Scientist: The target is large ribosomal subunit protein eL14 from Methanococcus maripaludis.

Target sequence: MAAIEVGRVCIKTLGREAGNTCVIVEVLDKNFVVIDGSVKRRRCNLKHVEPTDKKVDLEKAASTEEVKLALDAAGLL

Starting minibinder: GLRRVKELARDLLRRLENAESLEVIERAIDRLMDAGYYYASDHGLVEYADGLEYIDSAAKNRSLAIRLTREFIRLANQ

Structure prediction before any mutation:
């Protein structure tokens, strides 16, 4: 079971960006996170992302540029 | 706050009913998503997040987006 944490690579499951790769950049509470990546950076309900076994190294408050660099380096862009 | 979220939802509904372009609709949805998710996460309102994603999924289906936006407004007025 993949942990919900900063750096967890996920796939968005709903909305116009469904199917797009994203990463958790902040955990807000049990229901909400901030995601970024091949999605617009925004708060998001955890049930609308599917966590993968992949993780990238990110600091809390990583910028969109840092997120995209990390995903690109991992071959996920 | 909630007042802003309701204003943005009503703005989206009006644009949908007026059959404005997809580009305009998508921008209105983006504004609603930003304000709505901020409010929903601050107040633990997971049902708002569901409604927002349903509207966003329906961006290209005008009649469905109208119905879903009306349902969201009803939820916000409770």
């Amino acid at each position: 079971m993949a942990a919900i944490e900063v750096g967890r690579v996920c796939i968005k499951t709903l909305g116009r960006e469904a199917g797009n790769t994203c990463v958790i950049v902040e955990v807000l509470d049990k229901n909400f996170v901030v995601i970024d990546g091949s999605v617009k950076r925004r708060r998001c309900n955890l049930k609308h992302v599917e966590p993968t076994d992949k993780k990238v190294d990110l600091e809390k408050a990583a910028s969109t540029e840092e997120v995209k660099l990390a995903l690109d380096a991992a071959g996920l862009l | 706050g909630l007042r802003r979220v309701k204003e943005l939802a009503r703005d989206l509904l009006r644009r949908l009913e007026n059959a404005e372009s997809l580009e305009v609709i998508e921008r209105a949805i983006d504004r609603l998503m930003d304000a709505g998710y901020y409010y929903a996460s601050d107040h633990g309102l997971v049902e708002y997040a569901d409604g927002l994603e349903y509207i966003d999924s329906a961006a290209k289906n005008r009649s469905l987006a109208i119905r879903l936006t009306r349902e969201f407004i009803r939820l916000a007025n409770q």

All structures and outcomes here are predicted, and none rests on measurement.

Does V46L make this a better binder?

Colleague: No, it is predicted to be no different, so the starting design remains the baseline. Leucine rests against target N31 and F32 just as valine does.

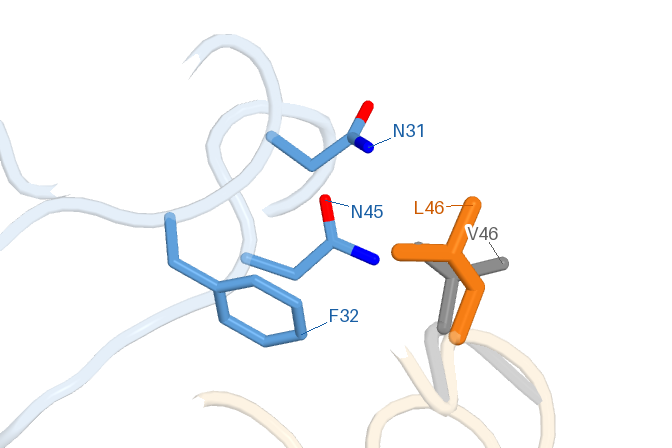
V46L beside target N31, F32 and N45, with the old side chain gray, the new one orange and target residues blue. In every panel, a dashed line is a polar contact in that particular model; the discussion ignores those that don't recur across predictions.

Scientist: How does S57T change binding?

Colleague: It leaves predicted binding as is, and the baseline stands. Either side chain offers a hydroxyl, and the hydrogen bond to the backbone of target G15 persists.

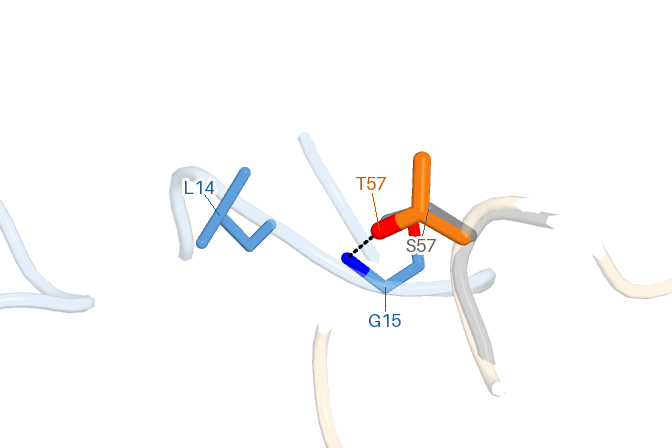
S57T with target L14 and G15.

Scientist: What would you expect A35K+Y38K to do to binding strength?

Colleague: Probably nothing, so neither replacement is kept. Binder position 35 makes no stable contact either way. Y38 leans on target R43, and lysine puts a like charge there, which is apparently tolerated.

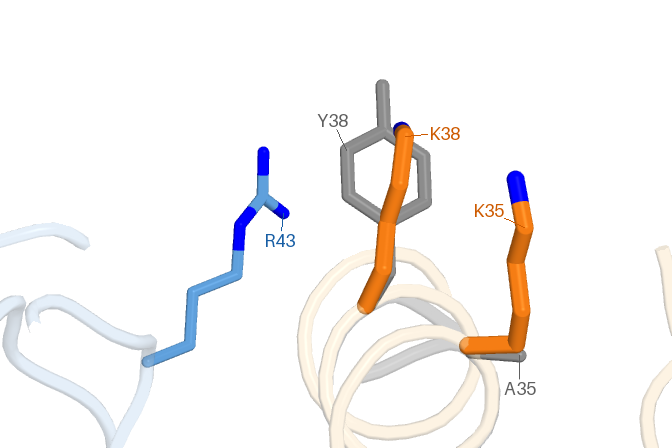
A35K+Y38K with target R43.

Scientist: Does D30E+D34Y+E53Y improve the binder?

Colleague: No, it is predicted to be far worse and is dropped. In the baseline, D30 forms a salt bridge with target R16, D34 with target K40 and R42, and E53 with target K12. The variant cannot be placed reliably. Losing acids that face this basic surface may be responsible, but no single replacement can be blamed.

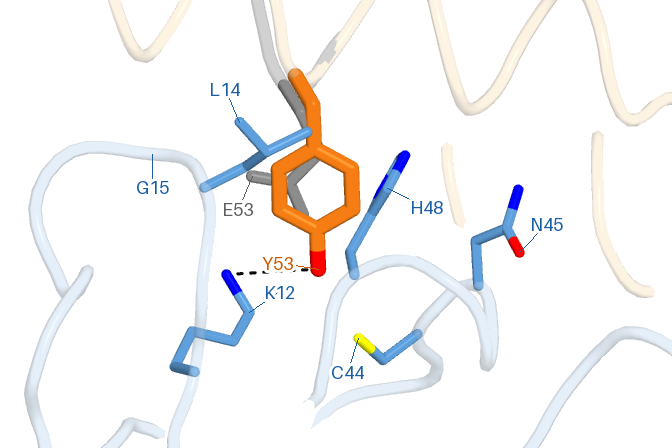
E53Y with target K12, L14, G15, C44, N45 and H48.

Scientist: Briefly, how does A40V+Y54L change binding?

Colleague: It sharply erodes predicted binding, so the baseline stays. Before and after, position 40 only grazes target F32, and 54 target L14. Binder Y37 loses its hydrogen bond to target H48, but the contacts hardly explain so large a fall.

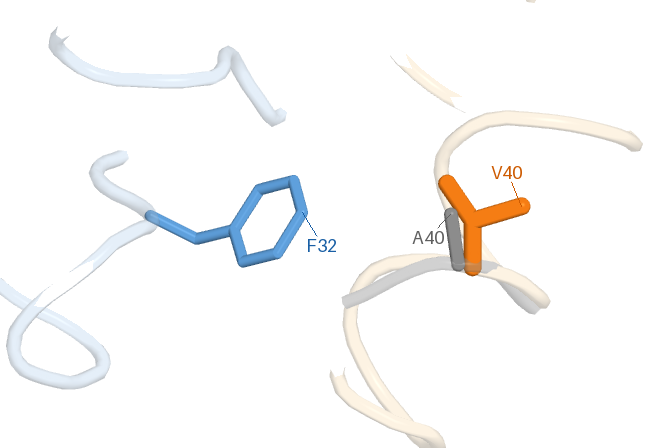
A40V with target F32.

Scientist: What would you expect from M33Y+D34E+D42R?

Colleague: Probably stronger binding, and this becomes the baseline. Tyrosine 33 lies against target R42, as methionine does. Binder position 34 gives up its salt bridges to target K40 and R42, and binder position 42 its bridge to target R43. Neither new side chain at 34 or 42 holds a steady contact, so the gain is unexplained.

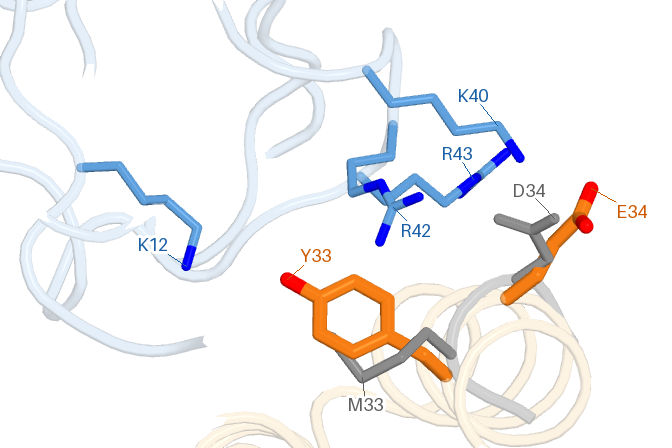
M33Y+D34E with target K12, K40, R42 and R43.

Scientist: Does I29R+A49Y+D56N make a better binder?

Colleague: No, a far worse one by prediction, and it is discarded. Baseline D56 grips target R16 through a salt bridge and a backbone hydrogen bond, I29 brushes that arginine, and A49 sits against target F32 and N45. The variant has no dependable pose, so lost charge pairing, repulsion and crowding are only possible causes.

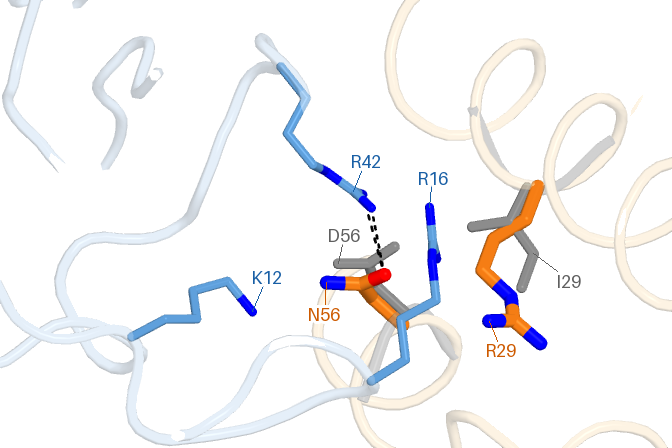
I29R+D56N with target K12, R16 and R42, the old binder laid onto the new pose.

Scientist: Explain how Y33M+L45V+V46P changes binding.

Colleague: Modelled binding stays as is, and so does the baseline. Methionine 33 makes only light contact with target R42, and loop residue 45 loses its faint touch on target F32. Proline 46 keeps valine's contacts and adds a backbone hydrogen bond to target N45, so gains and losses may cancel.

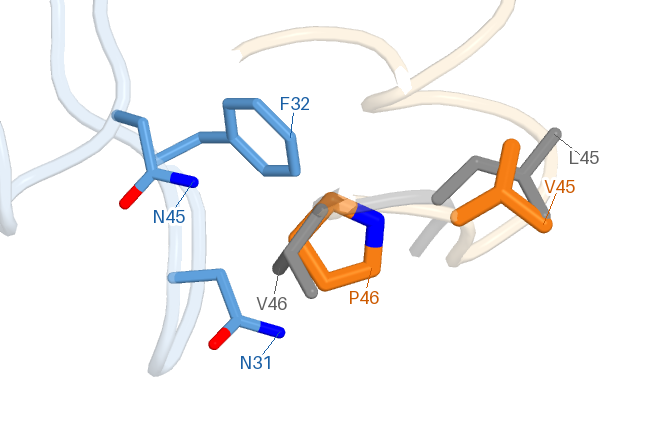
L45V+V46P with target N31, F32 and N45.

Scientist: What should E34D+R42E in the binder do to binding strength?

Colleague: Probably nothing, so the baseline holds. Salt bridges return, from D34 to target K40 and R42 and from E42 to target R43. They may gain little over leaving those charges in water.

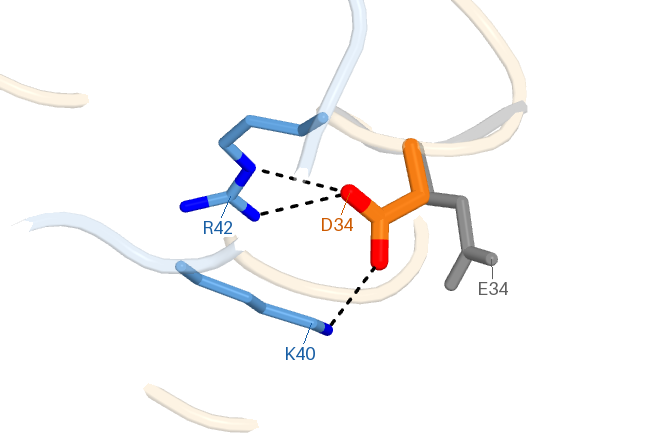
E34D with target K40 and R42.

Scientist: Is the binder better with Y37L+L45M?

Colleague: Yes, it is predicted to be, and this is the new baseline. On helix 2, Y37 spreads across target F32, R43, C44 and N45, hydrogen-bonding to H48 and the N45 backbone. The smaller leucine settles against target R42 instead, while position 45 still only skims F32. Binder Y33, S41 and Y54 gain contacts with target K12, R43 and L14, respectively. The helices may therefore seat better, though the trial isolates neither replacement.

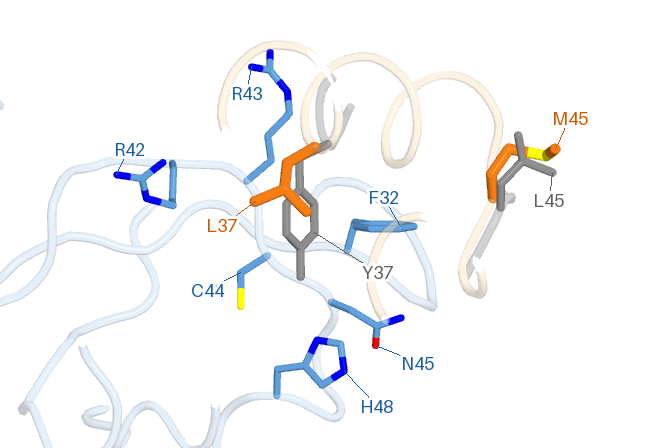
Y37L+L45M with target F32, R42, R43, C44, N45 and H48.

Scientist: How does E34D alone change binding?

Colleague: It leaves computed binding as is and is not kept. Glutamate scarcely reaches target K40 and R42, whereas aspartate forms salt bridges with them. Again, those bridges appear dispensable.

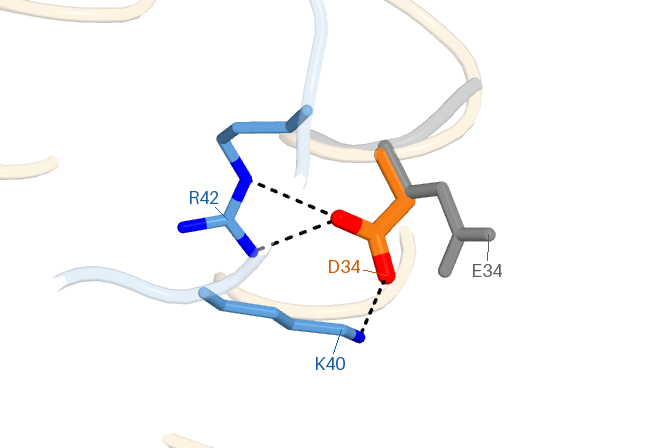
E34D with target K40 and R42.

Scientist: What would you expect Y33L to do, if anything?

Colleague: Probably strengthen binding slightly, and it joins the baseline. Leucine gives up tyrosine's hydrogen bond to target K12 but stays against target R42. A compact hydrophobic group may suit the arginine's hydrocarbon stem.

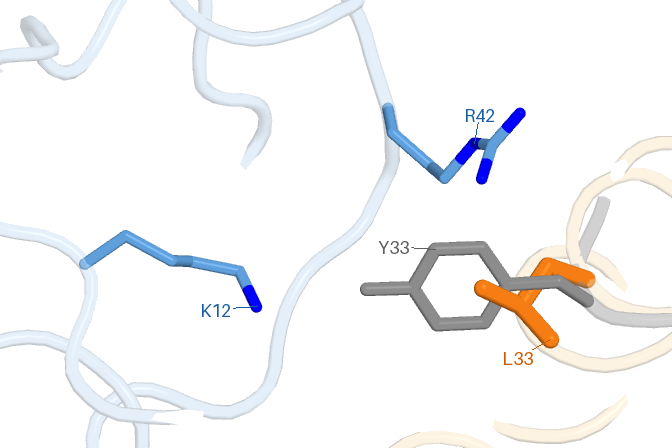
Y33L with target K12 and R42.

Scientist: Does E34D+Y38M+M45V make a better binder?

Colleague: No, it is predicted to be no different, so the baseline remains. D34 regains its bridges to target K40 and R42, and methionine 38 takes over tyrosine's contact with target R43. Meanwhile, binder S41 loses its hold on R43, and position 45 no longer brushes target F32.

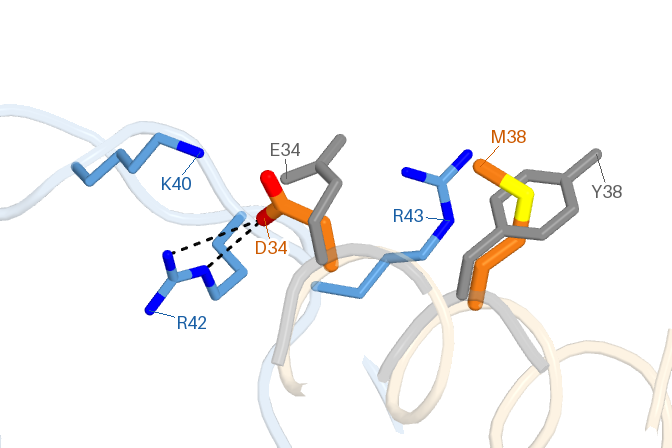
E34D+Y38M with target K40, R42 and R43.

Scientist: How does E34W+A40L change binding?

Colleague: It greatly erodes predicted binding and is rejected. Position 34 stays marginal, grazing target R41 instead of R42. A40 nestles against target F32, yet the larger leucine hardly meets it, and binder L33 and S41 lose their packing against target R42 and R43. Extra bulk may shift helix 2, though either replacement could be responsible.

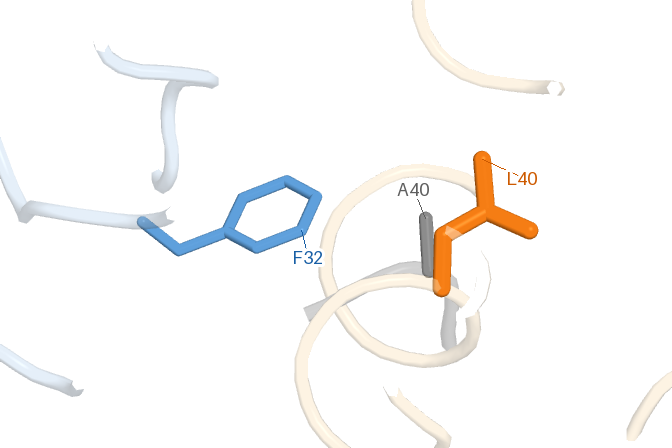
A40L with target F32.

Scientist: Which design is best overall?

Colleague: The one carrying M33L+D34E+Y37L+D42R+L45M relative to the start. It is predicted to bind far better, with a confidently modelled interface.

Final sequence: GLRRVKELARDLLRRLENAESLEVIERAIDRLLEAGLYYASRHGMVEYADGLEYIDSAAKNRSLAIRLTREFIRLANQ

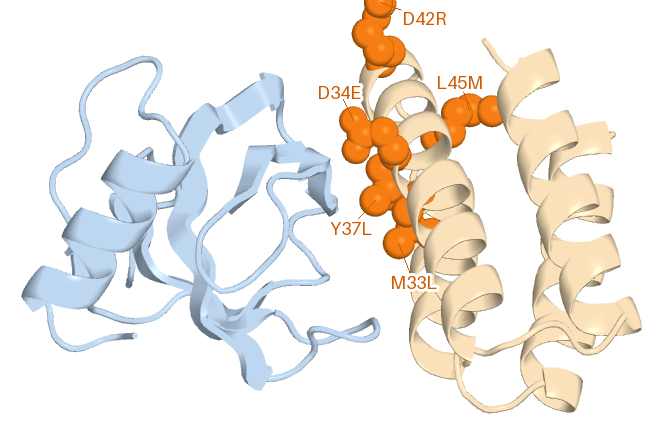
The final complex, with the target pale blue, the binder pale orange and side chains that differ from the start as orange spheres.

Scientist: What does this target want from a binder?

Colleague: The predictions favor a design with acids facing the target's basic residues: D30 and D56 at R16, E53 at K12, and D50 at K47, although none is tested alone. They also favor leucines at binder positions 33 and 37, against target R42. Small binder residues A40, S41 and A49 surround target F32, while Y54 covers target L14.

Binder position 46 accepts valine or leucine, 57 accepts serine or threonine, and 38 and 45 seem tolerant. Salt bridges from binder positions 34 and 42 bring no predicted benefit.

The changes to avoid, all inferred from combined replacements, are removing the acids at 53 or 56, enlarging 40 or 49, putting an aromatic at 34, and possibly introducing arginine at 29 or leucine at 54.